The binder covers a surface of excisionase that runs from the end of a helix, through an acidic loop, to a strand bearing nonpolar side chains, and also takes in the C-terminal tail. All structures and binding outcomes described here come from computation rather than experiment.

Target sequence: MNNTDVPIWEKYSLTLEEASKYFRIGEKKLRRLVEENPDADWFVMNGNRIQIKRKPFEKFFDTLNVI

Starting antibody Fv: VH: QVQLVQSGAEVKKPGASVKVSCKASGYTFTGYWLHWVRQAPGQGLEWMGRINPNDGKAKYAPRLQDRVTMTRDTSTSTVYMELSSLRSEDTAVYYCASLRNGEPYWGQGTTVTVSS VL: DVVMTQSPLSLPVTLGQPASISCKSSQSVVNIFGVSQLNWFQQRPGQSPRRLIYQASTRDPGVPDRFSGSGSGTDFTLKISRVEAEDVGVYYCLQQLRGLYLFGQGTRLEIK

Predicted structure:
Amino acid sequence: MNNTDVPIWEKYSLTLEEASKYFRIGEKKLRRLVEENPDADWFVMNGNRIQIKRKPFEKFFDTLNVI
Amino acid sequence: QVQLVQSGAEVKKPGASVKVSCKASGYTFTGYWLHWVRQAPGQGLEWMGRINPNDGKAKYAPRLQDRVTMTRDTSTSTVYMELSSLRSEDTAVYYCASLRNGEPYWGQGTTVTVSS
Amino acid sequence: DVVMTQSPLSLPVTLGQPASISCKSSQSVVNIFGVSQLNWFQQRPGQSPRRLIYQASTRDPGVPDRFSGSGSGTDFTLKISRVEAEDVGVYYCLQQLRGLYLFGQGTRLEIK
């Protein structure tokens, strides 16, 4: 058994690129979502980088009617 | 447990500036964007602005934009709010707060009195 | 130039009875994703504000279930199903749109 990367669907937090692929939301739109929702529980800042918390964002995404 | 502890009361003269501090503890400083809210005696709440403590970028209420500055010091887990050109109308309790959904926290408030 | 209007401004209520507070925005507070960014706060006498509800209807942890929020778009309601003595205070709505925040003027709840 070799070292294996964690699949996106098993990661706790995602980069914007990974979240863009997983949720099918453009990176620019994800960045705008963060900027417009500073109190959201579904992201964290890692320095200047945004990381999306996969499970909380799935729950948030489930409440949406429009992307 | 997250705590937001603010600096003590201030008495200022009109035209001066005041700088209020808010120290965060309990592992949340870099994950929580912090807000400043004030309340004049007998009045409602007024949102002043918020700061991202990771990069120090702030967004201010348009009414106060020309007089308010928010900064942070990551080494001490502290954010600051400075209000310049003080007027008697700026007499208020000033609160720092995290409004993160599901995890709100408030500072104890700092009374700033601008004597006429 | 969004305006938040609360009604009533003063709300005397008999202990044990329901209470209802309205908050209206001059423009929709629904973001591009259909989520109403409307919060409700309680401030008891002499205390810091406390959030009760976020995103129109979600209670923060530790908030009793007698508090409920409803509404969308421009019209929002906070309900207290059975008012208790500790509910005395001022209630504020707070909207968030594009990273800017605006409080309503407040509703003072008193036991009559």

Binder residues carry the prefix H: or L: and are numbered sequentially along each chain; target residues have no prefix. Each design is built on, and compared with, the working design, the best found so far.

When H:N101H and L:V35L are applied, contact with the target should strengthen. In CDR-H3, histidine keeps the backbone hydrogen bond to D39 and extends the packing to A40 and D41. In CDR-L1, leucine settles against F60 and L64, which valine only grazes. Either larger side chain may contribute, and both are carried forward.

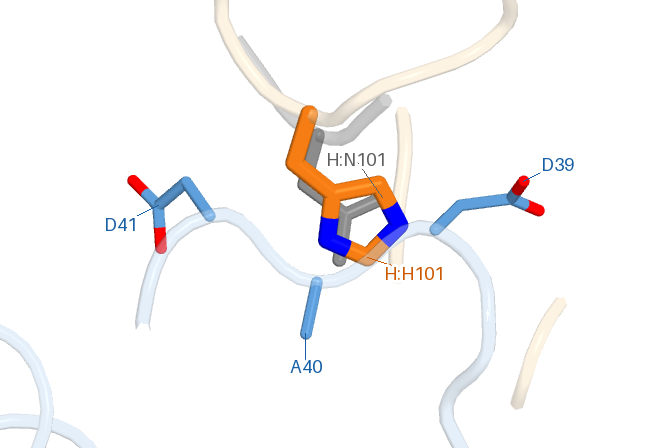
H:N101H beside D39, A40 and D41, with the old side chain gray, the new one orange and target residues blue. In every panel, a dashed line is a polar contact in that particular model; the text counts only contacts that most of the models share.

If H:W33F, L:F33Y and L:G34T go ahead, the working design is expected to be outperformed. The smaller CDR-H1 ring lies against V34 and P38 as well as F43 and M45, and H:R50 gains a hydrogen bond to the E35 backbone. L:Y33 sits more loosely than the phenylalanine, and position L:34 makes no lasting contact either way. All three are kept, their separate effects unknown.

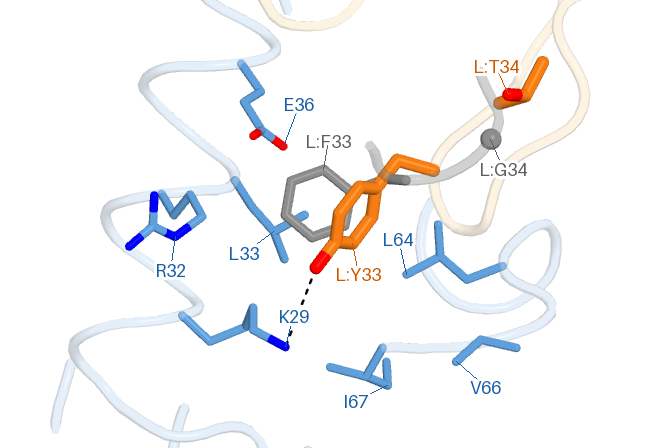
L:F33Y and L:G34T, shown with R32, L33, E36 and I67.

With H:N52Q, H:H101M and L:R98Y, predicted binding weakens. Position H:52 still just brushes M45, while methionine keeps the backbone bond to D39 but no longer packs against it. In CDR-L3, tyrosine touches E36 but cannot reproduce arginine's salt bridge, a plausible part of the cost.

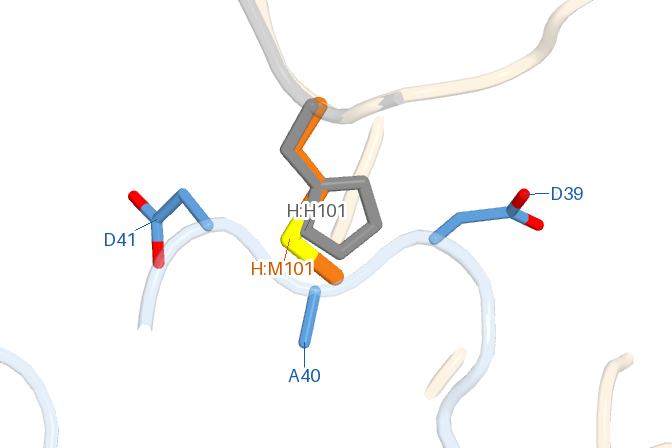
H:H101M beside D39, A40 and D41.

The computed effect of H:T30Y on binding is essentially null. This CDR-H1 threonine only skims M45 and G47, and tyrosine finds no stable partner, so the working design stands.

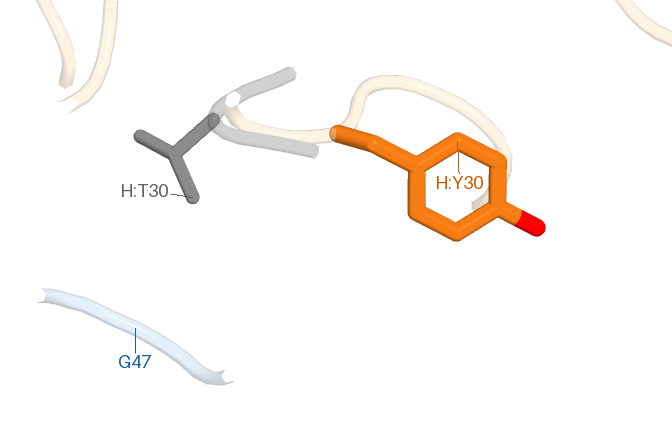
H:T30Y near G47.

In the H:N54L and L:R98N variant, the modelled hold on the target is weaker. In CDR-H2, leucine packs against M45 and N48 but cannot form asparagine's hydrogen bond to the N48 backbone. L:N98, short and neutral, gives up the salt bridge and scarcely reaches E36. Either replacement could be responsible.

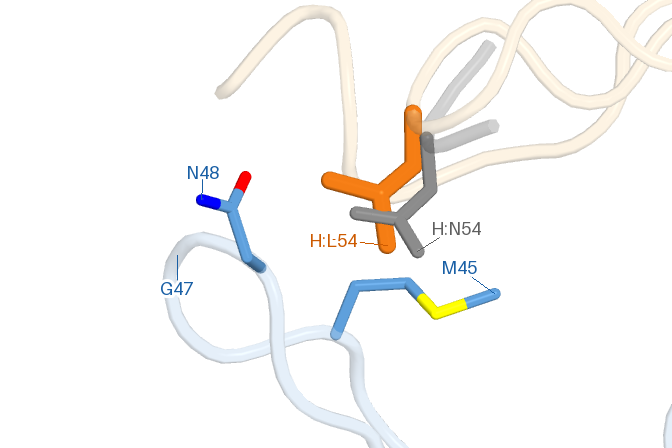
H:N54L beside M45, G47 and N48.

Predicted binding strength for H:K57S seems level with the working design. The CDR-H2 lysine hardly meets E35, so little is lost when serine withdraws from it. The replacement is not adopted.

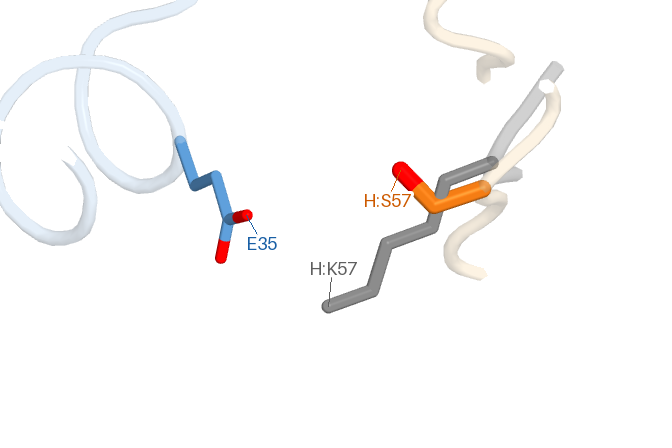
H:K57S near E35.

When H:F33A and H:N54A are applied, binding should persist about unchanged, and neither is kept. H:A33 surrenders nearly all the ring's packing, and H:A54 retains M45 but loses the bond to N48. H:R50 now leans on P38 and may compensate, but the contacts do not fully explain this tolerance.

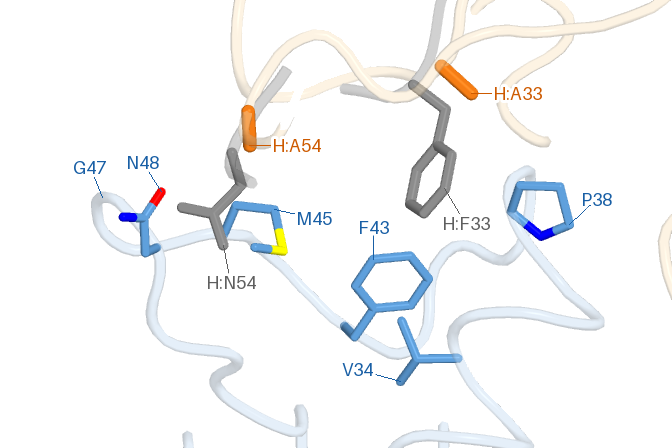
H:F33A and H:N54A, shown with V34, P38, F43, M45 and N48.

If H:G31V, L:Q37N and L:Y101I go ahead, the working design is predicted to be much the better binder. H:V31 makes no lasting contact, and L:N37 gains a hydrogen bond to the target's N37. In CDR-L3, isoleucine loses both the tyrosine's packing on P38 and D39 and its hydrogen bond to D39, while L:G99 loses its backbone bond to E36. This loosening around the acidic loop is the likeliest cause.

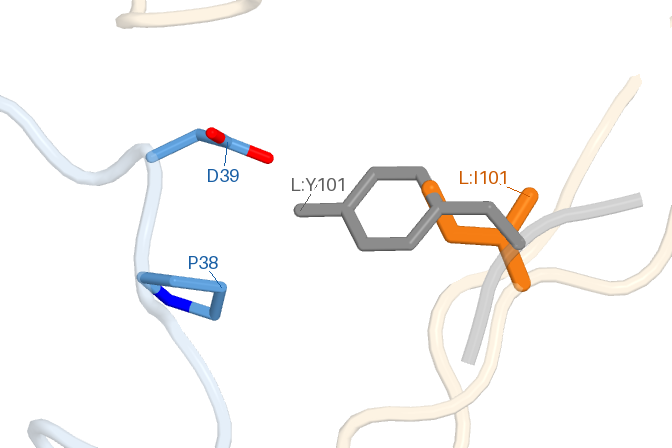
L:Y101I beside P38 and D39.

With H:N54K, computed binding weakens. Lysine packs against M45 and N48 but drops the hydrogen bond to the N48 backbone. Since the alanine variant also lacks that bond without evident penalty, lysine's length or charge may matter more.

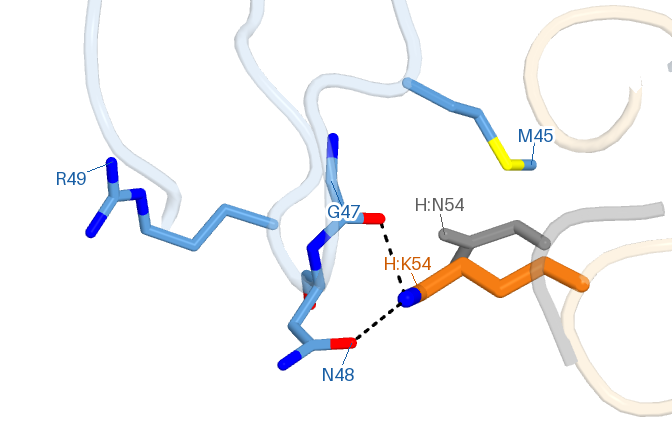
H:N54K beside M45, G47, N48 and R49.

The predicted effect of L:Q96N is favorable, and it joins the working design. Both amides donate a hydrogen bond from CDR-L3 to the E36 backbone, and no new contact explains the gain. The shorter side chain may make the same bond with less loss of flexibility.

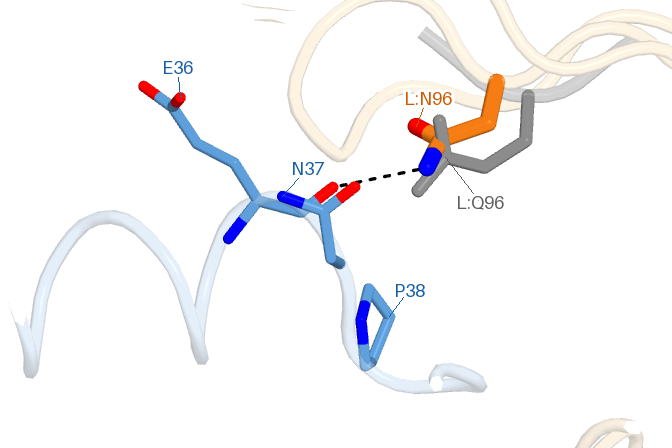
L:Q96N beside E36, N37 and P38.

In the L:N96Q and L:R98K variant, the hold on the target is predicted to be weaker. Glutamine keeps the backbone bond but undoes the preceding gain. Lysine, though positive, touches E36 without forming arginine's salt bridge; the reversion prevents assigning it a cost of its own.

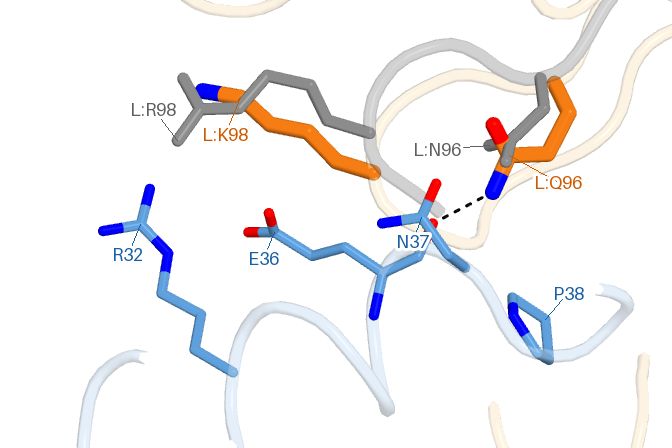
L:N96Q and L:R98K, shown with R32, E36, N37 and P38.

Modelled binding strength for L:Y33F with L:G99S seems far lower than for the working design. Phenylalanine packs more widely, on K29, R32, L33 and I67, but lacks the hydroxyl that now bonds to E36. Serine touches P38 but loses glycine's backbone bond to E36, perhaps because a side chain alters the loop's conformation. H:R50 also releases E35, so extra packing apparently cannot repay the missing hydrogen bonds.

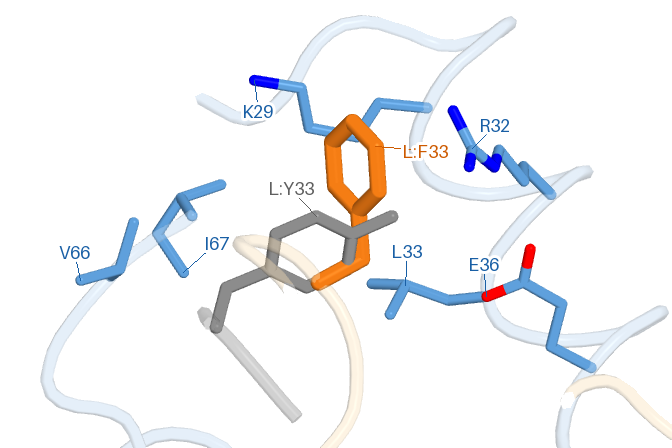
L:Y33F beside K29, R32, L33, E36 and I67.

When H:N54S and L:L35V are applied, binding should stay about the same. Serine gives up asparagine's hydrogen bond, at this stage to the G47 backbone. Valine packs on T63, and CDR-L1 gains backbone bonds to N65. Gains and losses may cancel, and the pair is set aside.

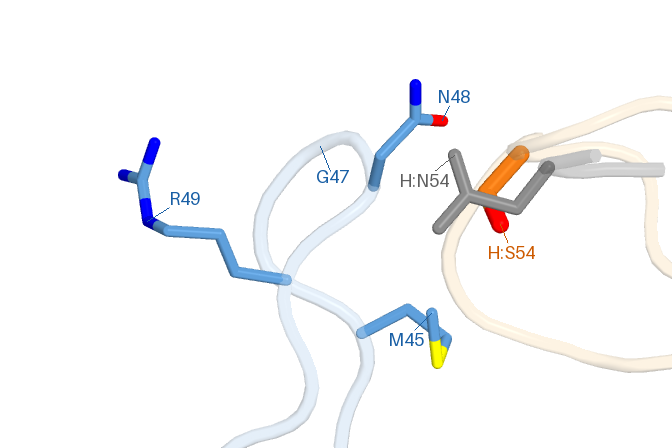
H:N54S beside M45, G47 and N48.

If H:T30I and H:F33L go ahead, the working design is expected to remain far superior. H:I30 has no stable contact, and leucine retains only P38 of the ring's four partners. The bonds from H:R50 to E35 and L:G99 to E36 also disappear. Given the alanine result, lost packing alone is an insufficient explanation; branched leucine may disturb its neighbors.

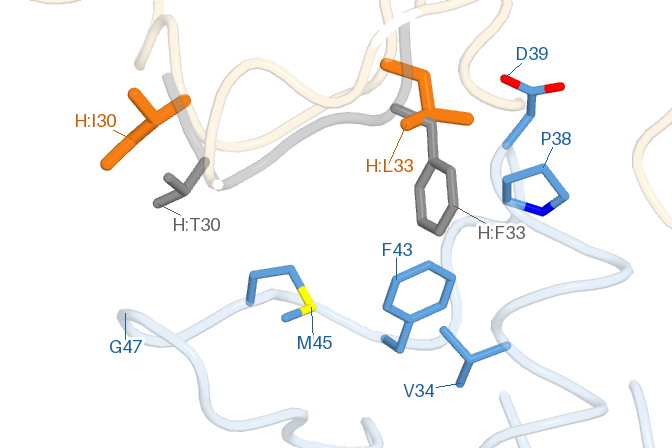
H:T30I and H:F33L, shown with V34, P38, F43, M45 and G47.

With H:L99I, predicted binding weakens. This CDR-H3 position moves from grazing D39 to packing against it, while H:F33 loses M45. Nonpolar bulk pressed against a carboxylate may be unwelcome, although the contacts leave the cause uncertain.

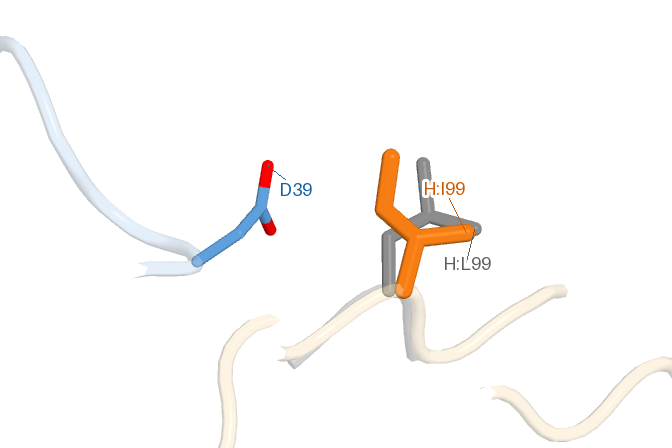
H:L99I beside D39.

The computed effect of H:G31R with H:N54S is favorable, and both are carried forward. Arginine makes no steady contact in CDR-H1, and serine trades the G47 bond for light contact with M45, G47 and N48. L:L35 regains T63, while H:F33 loses V34 and M45. These shifts do not explain the gain, though added positive charge could suit the acidic surface.

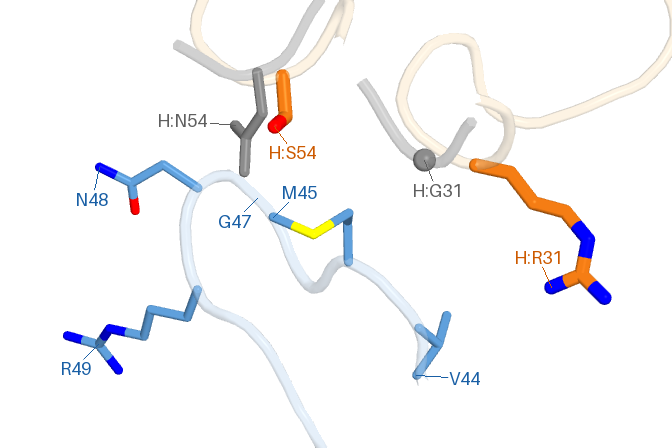
H:G31R and H:N54S, shown with V44, M45, G47 and N48.

In the H:F33L and L:Y101R variant, the modelled hold is much weaker. Leucine loses F43, and arginine exchanges tyrosine's P38 packing and D39 hydrogen bond for a salt bridge to D39. The binder shifts, breaking the bonds from H:R50 to E35 and H:R100 to F43, which probably outweighs the new charge pair.

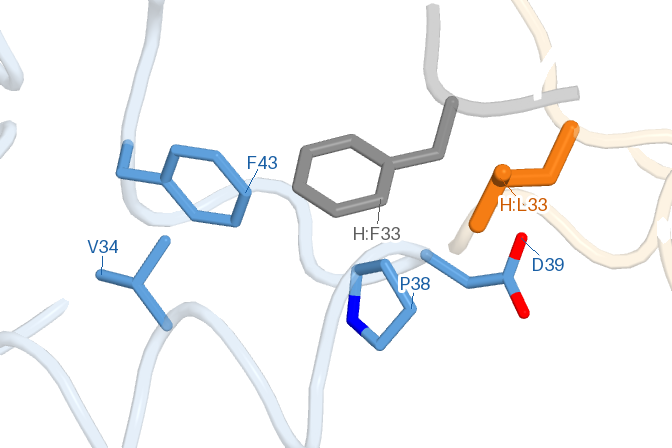
H:F33L beside V34, P38, D39 and F43.

Predicted binding strength for H:L99A, L:I32L and L:L35F seems far lower than for the working design. Alanine packs against D39, L:L32 gains V66 and a backbone bond to N65, and phenylalanine keeps T63. Yet H:R50 and H:R100 again lose their bonds to the target backbone, suggesting that a closer grip on the tail cannot replace them.

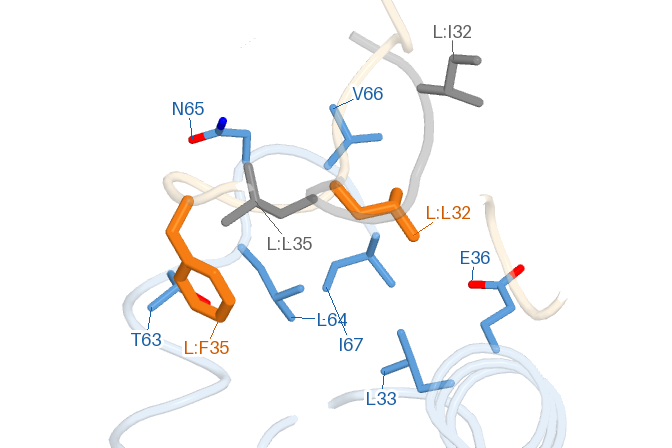
L:I32L and L:L35F near T63, N65 and V66, with the old binder laid onto the new pose.

The best design overall carries H:G31R, H:W33F, H:N54S, H:N101H, L:F33Y, L:G34T, L:V35L and L:Q96N. It is predicted to bind far better than the start, with a confidently modelled interface.

Final sequence: VH: QVQLVQSGAEVKKPGASVKVSCKASGYTFTRYFLHWVRQAPGQGLEWMGRINPSDGKAKYAPRLQDRVTMTRDTSTSTVYMELSSLRSEDTAVYYCASLRHGEPYWGQGTTVTVSS VL: DVVMTQSPLSLPVTLGQPASISCKSSQSVVNIYTLSQLNWFQQRPGQSPRRLIYQASTRDPGVPDRFSGSGSGTDFTLKISRVEAEDVGVYYCLQNLRGLYLFGQGTRLEIK

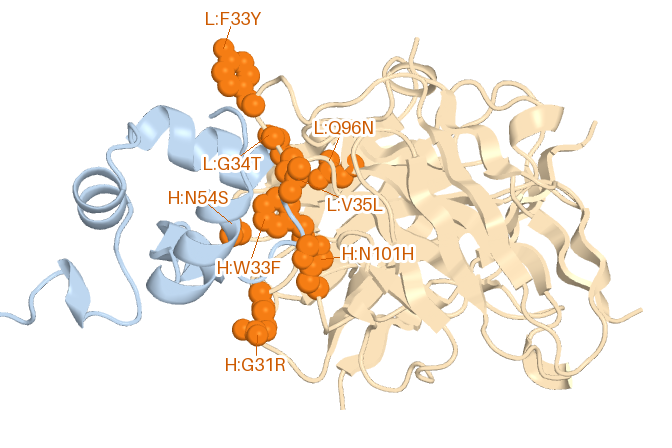
The final complex, with the target pale blue, the binder pale orange and side chains that differ from the start as orange spheres.

The predictions favor a binder that satisfies the polar groups from E35 to D39 and the backbone of F43. D39 takes hydrogen bonds from H:H35, L:Y101 and the backbone of H:H101, whose ring also covers A40. E36 is best served by arginine at L:98, a short amide at L:96 and glycine at L:99, and N37 is met by L:Q37. The arginines H:R50 and H:R100 bond to the backbone at E35 and F43. Aromatic rings at H:33 and L:101 cover P38, with the former also reaching F43, and a modest aliphatic residue at L:35 meets the tail. Small side chains suit H:54, while H:30 and H:57 tolerate the single replacements tried.

The predictions argue against lysine at H:54 and isoleucine at H:99. Less certainly, because these changes come in combinations, they disfavor leucine at H:33 or H:54 and the removal of L:R98, L:G99 or L:Y101. Above all, they disfavor extra packing gained at the expense of hydrogen bonds to the target backbone at E35, E36 and F43.